A nanobody against a ribosome hibernation-promoting factor

The surface this nanobody covers is a stretch of exposed beta strand, together with the neighbouring loops, the N-terminus and the edges of nearby helices. It belongs to a ribosome hibernation-promoting factor of the HPF/YfiA family from Betaproteobacteria, and the sequence may represent just one domain. Nothing here has been assayed: the structures and all effects on binding are a model's predictions.

Target sequence: MMQLDIQTNGFSITEGIRHYTTQRMQFALDRNDGQIIHARVSLADINGPRGGIDKRCQINLALVGQNNIVIEDTEADLYVAIDRASGRCERTLVRRLERLRQHSHDSATIKLADEE

Starting nanobody: EVQLVESGGGLVQAGGSLRLSCAASGSISAIDGMGWYRQAPGKQRVVVASIYFYGSIKYSNSVKGRFTISRDNAKNTVYLQMNSLKPEDTAVYYCWLLLFSDDKYWGQGTQVTVSS

The predicted pose of the binder on its target:
Amino acid sequence: MMQLDIQTNGFSITEGIRHYTTQRMQFALDRNDGQIIHARVSLADINGPRGGIDKRCQINLALVGQNNIVIEDTEADLYVAIDRASGRCERTLVRRLERLRQHSHDSATIKLADEE
Amino acid sequence: EVQLVESGGGLVQAGGSLRLSCAASGSISAIDGMGWYRQAPGKQRVVVASIYFYGSIKYSNSVKGRFTISRDNAKNTVYLQMNSLKPEDTAVYYCWLLLFSDDKYWGQGTQVTVSS
């Protein structure tokens, strides 16, 4: 499993939140674990007692040899924010890796064909 | 700002050994981790080995038991001892550095070629 750090701002992390976040990040990222140096998840409670859409989940993935992926999702429910951010993180990662794989494959094929 | 200089690559027969070094210099803030990734022609970049500030060490399954990562904190240098090398280990090996700020850097790479 990749190196995962979970931080909170504006509340104390519980074991329930830590466990859920860890499981969701593992589920989202373990198939592409070989591309990830580090994942940092930052959880915040923005508005407190006024309520509304005020639970933020931000994910920063440090990837090998390319720019980080940064995802942010804010919801009324922290667990929903975690679910949606982790899902968007996975899809963004998969799309980026598929784009890079196609580019590298095409370049390698062209180079080999040009070298007799 | 931050420069990474890799050395130690080369051509080696299967079963042989190489030792890679990577020295970091420049304006280096607090280092969260250092490590190596590799890219073979037409393949994705994959993490090989990682060593983190608090002592966590991680290896890809393909190199576990054969490769050993270590560091010299006084020199901001990371090493990769590669034993029992296989043709499948042929790749460009890149050093990477991750700061606690989530900024990261990587070098220009060093070629490792393992002949059968």

Numbering runs sequentially along each chain and follows no antibody scheme. At the start, the binder's framework residues Tyr37, Arg45, Val47 and Trp106 lie along the target's Gly34, Gln35 and Val64 to Gln66. CDR2 reaches the target's N-terminus, CDR3 crosses the strands bearing Ile37, His38, Arg40, Asn60 and Ala62, and CDR1 approaches Arg40. Each candidate is built on the best design so far, the current lead, and compared with it.

The first candidate is D32N/S101T, and its predicted grip on the target tightens. In CDR1, Asp32 forms a salt bridge with the target's Arg40 but also sits near the like charge of Asp5. Neutral Asn32 gives up both interactions and only grazes this patch. In CDR3, neither serine nor threonine at 101 makes a lasting contact, while the binder's Lys58 newly meets the target's Met2. The contacts offer no clear explanation, and neither substitution can be credited alone. Both are carried forward.

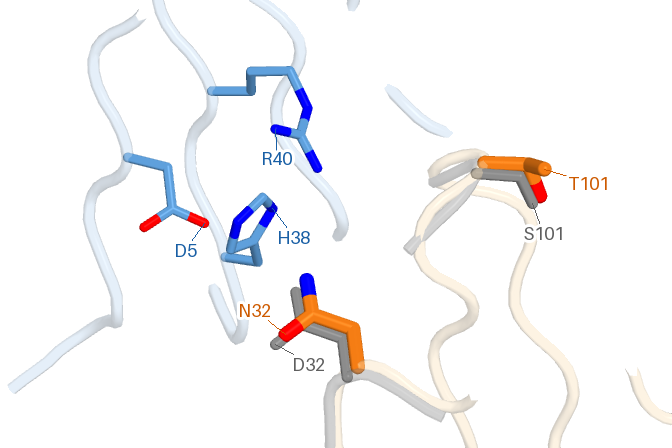
D32N/S101T with the target's Asp5, His38 and Arg40; in the close-ups, old side chains are gray, new ones orange and target residues blue. These views use one predicted model apiece and draw its polar contacts as dashes; the text counts only contacts that most of the models share.

With D102A, predicted affinity stands far below that of the current lead. Asp102 in CDR3 rests against the target's Arg40 and Asn60 and pairs with the arginine's charge. Alanine keeps only the backbone hydrogen bond to the target's Asn68, and the binder's Lys58 also loses touch with the N-terminus. A methyl group is probably too short to reach the strand surface, so Asp102 stays.

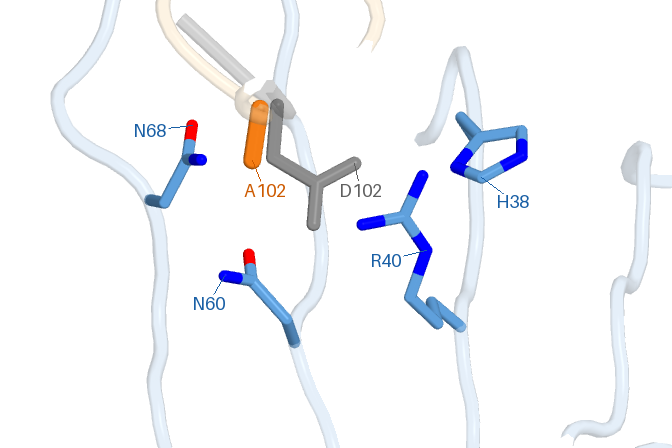
D102A with the target's His38, Arg40, Asn60 and Asn68.

After N32V/Y52L, the binder is expected to hold on far more loosely than the current lead. Tyr52 in CDR2 lies against the target's Gln3 and hydrogen bonds to the backbone of Ile37, which a leucine side chain cannot do. Valine likewise removes the polar group at 32. The model finds no reliable placement for this variant, so new contacts cannot be read and the blame cannot be divided.

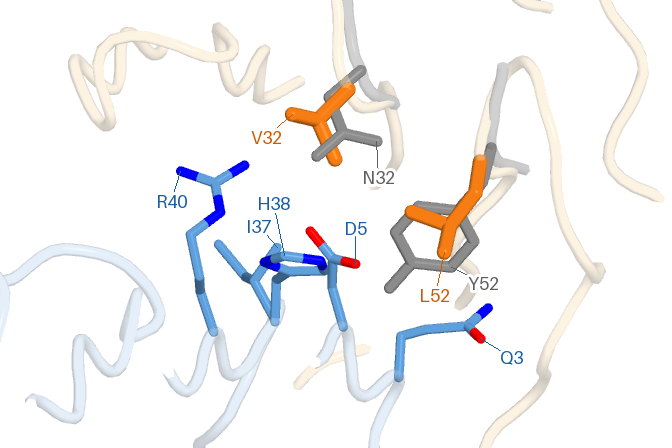
N32V/Y52L with the target's Gln3, Asp5, Ile37, His38 and Arg40.

The modelled grip of the D102F variant tightens. Phenylalanine gives up the salt bridge but still lies against the target's Arg40 and Asn60, extends to His38 and Ala62, and keeps the backbone bond to Asn68. The binder's Leu98 now reaches Ala62 too. Aromatic rings sit well against arginine and histidine, and covering this surface seems to be worth more than the charge pair. This becomes the current lead, in which Asn32 hydrogen bonds to the target's His38.

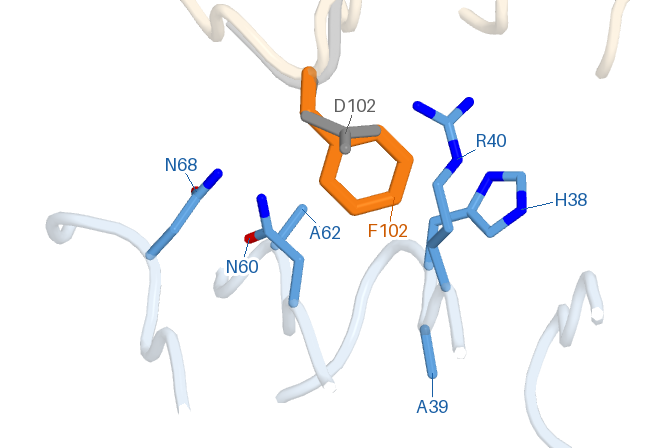
D102F with the target's His38, Ala39, Arg40, Asn60, Ala62 and Asn68.

Computed affinity after K58Y/F102K falls far below that of the current lead. Lys58 in CDR2 had been touching the target's Gln3, and Phe102 covering the strands; the variant has no dependable pose. Lysine at 102 would remove the ring and bring a positive charge close to the target's Arg40. That is a plausible cause, though the tyrosine may contribute as well.

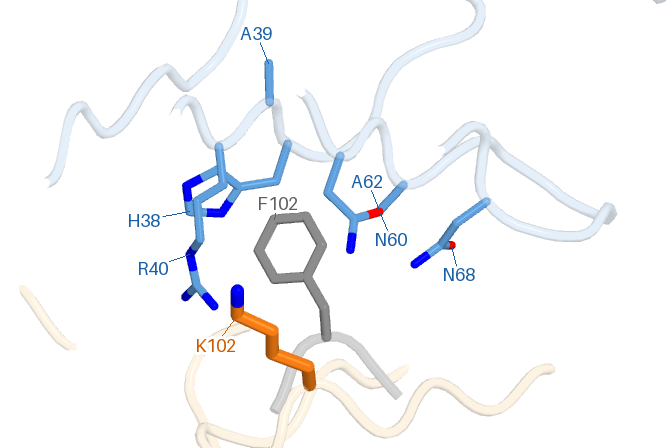
F102K laid onto the earlier design's pose, with the target's His38, Ala39, Arg40, Asn60, Ala62 and Asn68.

With N32L/L98T, the predicted hold is far looser than the current lead's. Leucine at 32 cannot make the asparagine's hydrogen bond to the target's His38, and threonine is shorter and more polar than the CDR3 leucine that rests on His38 and Ala62. Both substitutions disturb partners of the same histidine, but the placement is too uncertain to say which matters more.

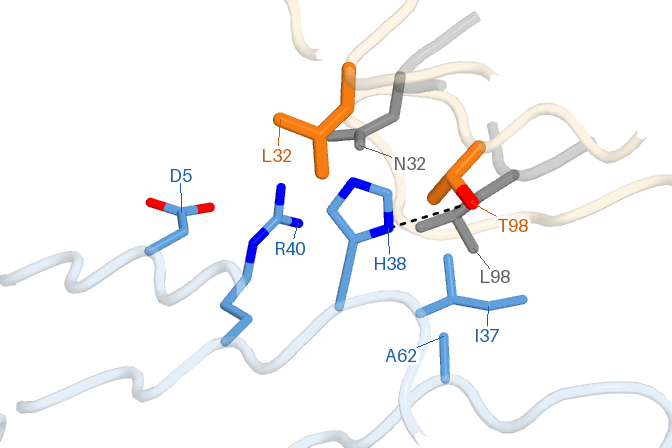
N32L/L98T with the target's Asp5, Ile37, His38, Arg40 and Ala62.

For K58Y/F100I, the computed grip loosens sharply. Tyr58 merely brushes the target's Met1, where lysine lay against Gln3. In CDR3, Ile100 retains the backbone hydrogen bond that Phe100 makes to the target's Arg40. Elsewhere, the binder's Asn32 loses its bond to His38 and its Trp106 leaves Gln66. These scattered losses suggest a shifted fit, which either substitution could cause.

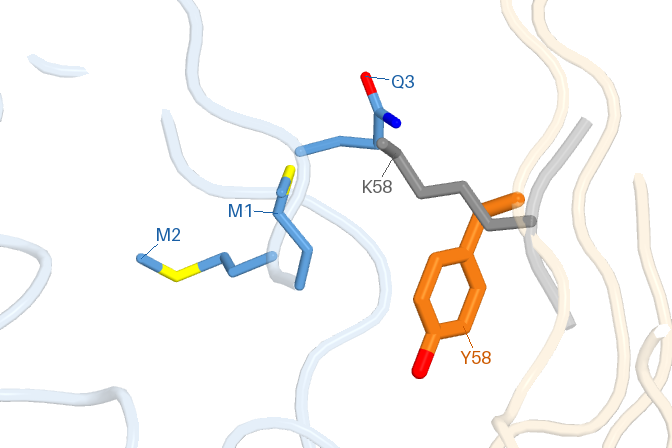
K58Y with the target's Met1, Met2 and Gln3.

N32Y puts predicted affinity far below that of the current lead. Tyrosine still hydrogen bonds to the target's His38 and also leans on it, so the local contacts hardly explain the drop. The binder's Leu98 does lose contact with the target's Ala62, which hints that the bulky ring displaces its neighbours.

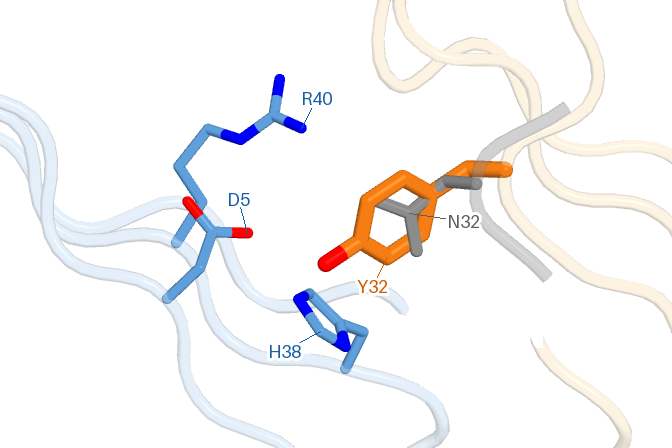
N32Y with the target's Asp5, His38 and Arg40.

After N32G/L98D, the binder is modelled as holding on far more loosely than the current lead, and its position cannot be settled. Glycine has no side chain to offer the target's His38. Aspartate puts a charge where leucine covered His38 and Ala62, and burying it would probably be costly. Again, the effects cannot be separated.

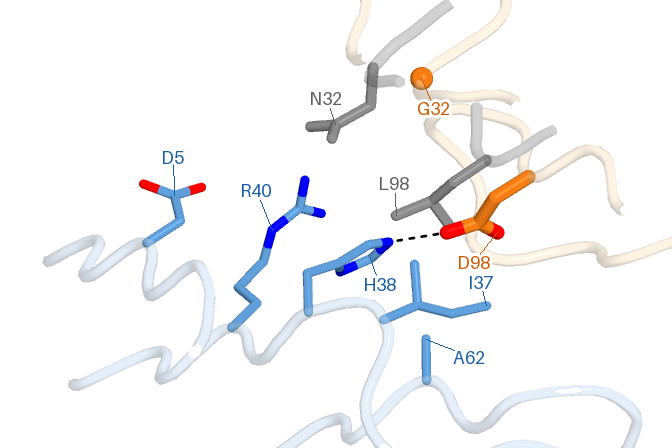
N32G/L98D with the target's Asp5, Ile37, His38, Arg40 and Ala62.

The predicted grip of the S56N variant neither tightens nor loosens. Ser56 in CDR2 only skims the target's Gln3, whereas asparagine hydrogen bonds to it. Such a bond at the rim may do little more than replace one to water. The current lead keeps its serine.

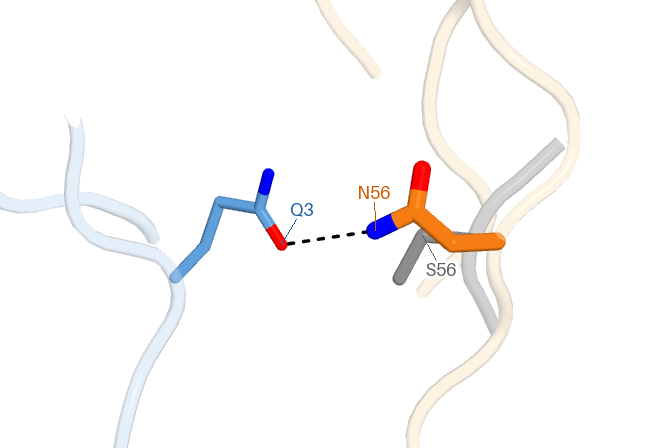
S56N with the target's Gln3.

Expected affinity after L98H stands far below that of the current lead. Leucine's contacts with the target's His38 and Ala62 give way to a complex the model cannot place with any certainty. This time position 98 changes alone. A flat, polar imidazole seems a poor replacement for an aliphatic side chain here, in keeping with the threonine and aspartate candidates.

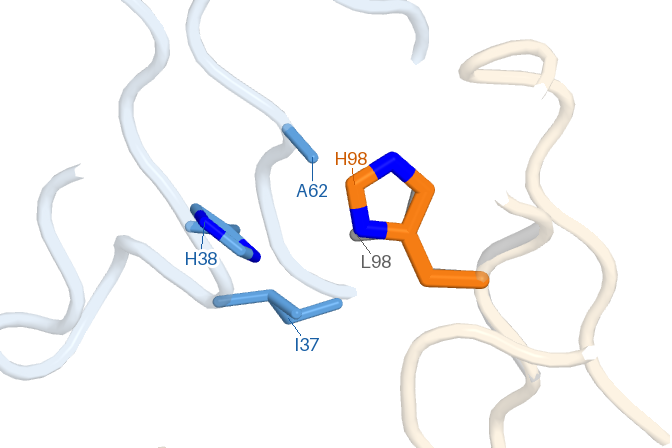
L98H laid onto the earlier design's pose, with the target's Ile37, His38 and Ala62.

After N32D, the binder is predicted to hold on about as tightly as the current lead. The restored aspartate keeps the hydrogen bond to the target's His38 and regains the salt bridge with Arg40. The binder's Leu98 picks up Ile37, while its Lys104 loses a bond to the backbone of Leu63. Either small polar residue apparently serves in this background, which cautions against crediting the first candidate's gain to removal of the charge. Asn32 stays.

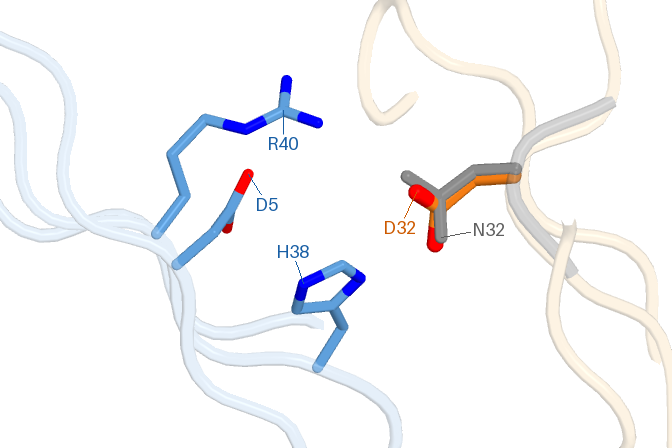
N32D with the target's Asp5, His38 and Arg40.

With F100G, the modelled grip loosens greatly. The backbone bond from position 100 to the target's Arg40 disappears, and the binder's Thr101 engages that arginine instead. The binder's Asn32, Leu98 and Lys104 also lose contacts, with His38, Ala62 and Leu63 respectively. Since Phe100 binds through its main chain, its ring may serve to shape CDR3, which glycine would leave more flexible.

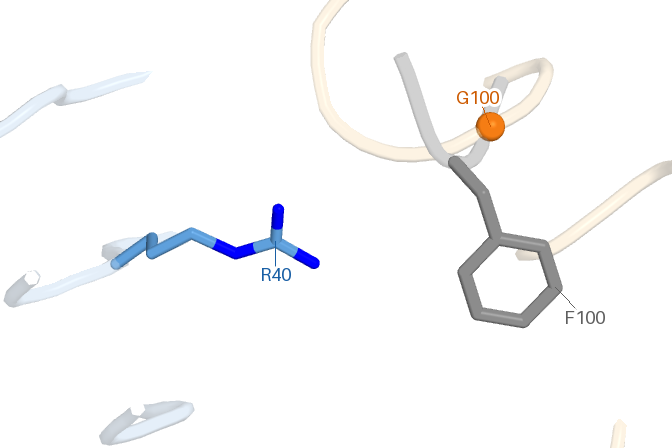
F100G with the target's Arg40.

Predicted affinity after K104P stands above that of the current lead. Lys104 in CDR3 touches the target's Ile37, Ala62 and Leu63, and hydrogen bonds to Asn68 and the backbones of Leu63 and Gln66. Proline simply rests against Asn68, while the binder's framework Val46 gains contact with Gly34. The contacts alone do not account for the improvement. Proline may stiffen the loop in a useful shape, or spare the cost of immobilising a long, charged side chain. It joins the current lead.

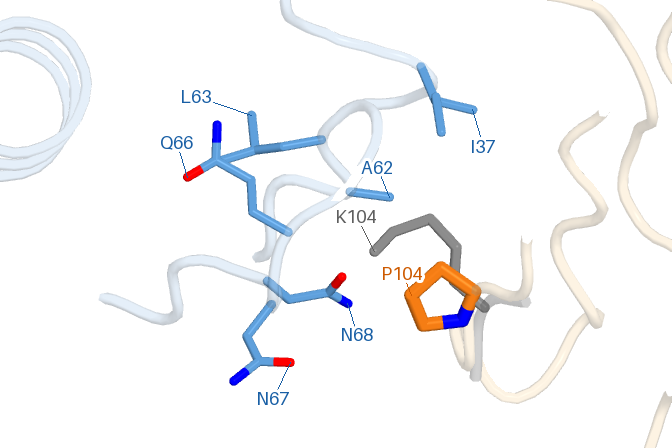
K104P with the target's Ile37, Ala62, Leu63, Gln66, Asn67 and Asn68.

After Y52R, the computed hold is looser than the current lead's. Arginine preserves tyrosine's contacts with the target's Gln3 and Ile37 backbone and adds a hydrogen bond to His38, and the binder's Phe102 reaches Ala39. However, the binder's Lys58 leaves Gln3 and its Phe100 loses the backbone bond to Arg40. The flexible, charged side chain may unsettle the surrounding fit, so Tyr52 stays.

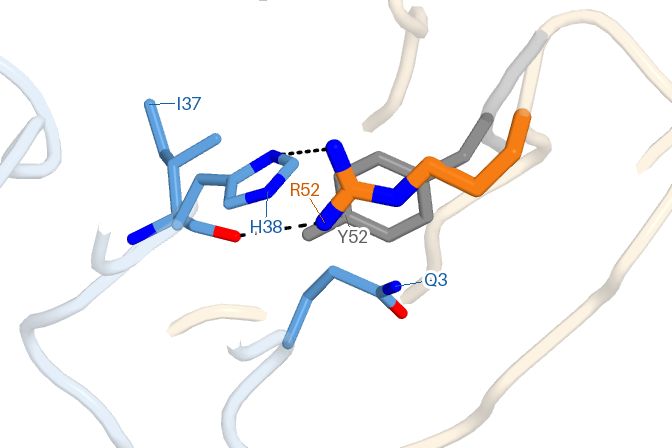
Y52R with the target's Gln3, Ile37 and His38.

The predicted grip of the F102W variant loosens. Tryptophan keeps phenylalanine's contacts, extends to the target's Ala39 and hydrogen bonds to Asn60. Yet the binder's Phe100 again loses its backbone bond to Arg40, suggesting that the larger ring fits only at the expense of the adjacent loop. Phe102 is retained.

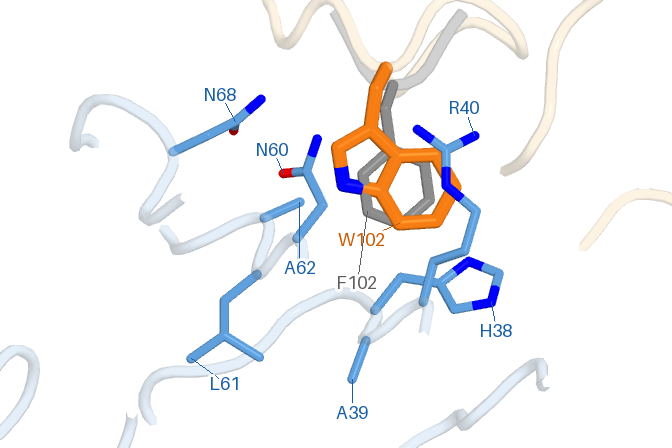
F102W with the target's His38, Ala39, Arg40, Asn60, Leu61, Ala62 and Asn68.

The best design overall is D32N/S101T/D102F/K104P. It is predicted to bind far better than the starting nanobody, and its interface is modelled with confidence.

Final sequence: EVQLVESGGGLVQAGGSLRLSCAASGSISAINGMGWYRQAPGKQRVVVASIYFYGSIKYSNSVKGRFTISRDNAKNTVYLQMNSLKPEDTAVYYCWLLLFTFDPYWGQGTQVTVSS

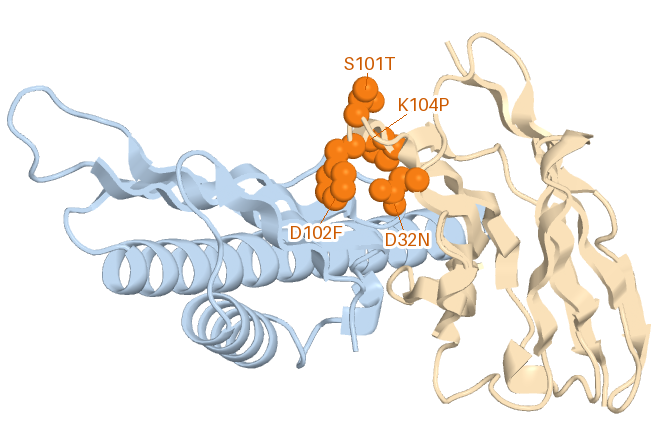
The whole final complex, with the target pale blue, the binder pale orange and side chains that differ from the start as orange spheres.

What the predictions favor on this target is a well-shaped CDR3 lying across Ile37, His38, Arg40, Asn60 and Ala62. In the binder, that means aliphatic leucine at 98, a phenylalanine-sized ring at 102, phenylalanine at 100 with its backbone bonded to the target's Arg40, and proline at 104. Position 32 suits a small polar residue, asparagine or aspartate, directed at the target's His38. Tyr52 is the preferred partner for the target's Gln3 and Ile37 backbone, while 56 accepts serine or asparagine. Lys58 is prudent to keep, although it was never changed alone. The binder's Tyr37, Arg45, Val47, Trp96 and Trp106 also carry the interface, but their preferences are untested.

The predictions argue against polar replacements at 98, glycine at 100, tyrosine at 32, arginine at 52, and either alanine or tryptophan at 102. Above all, they favor substitutions that preserve the fit around the target's His38 and Arg40, since an added hydrogen bond or salt bridge does not by itself raise computed affinity.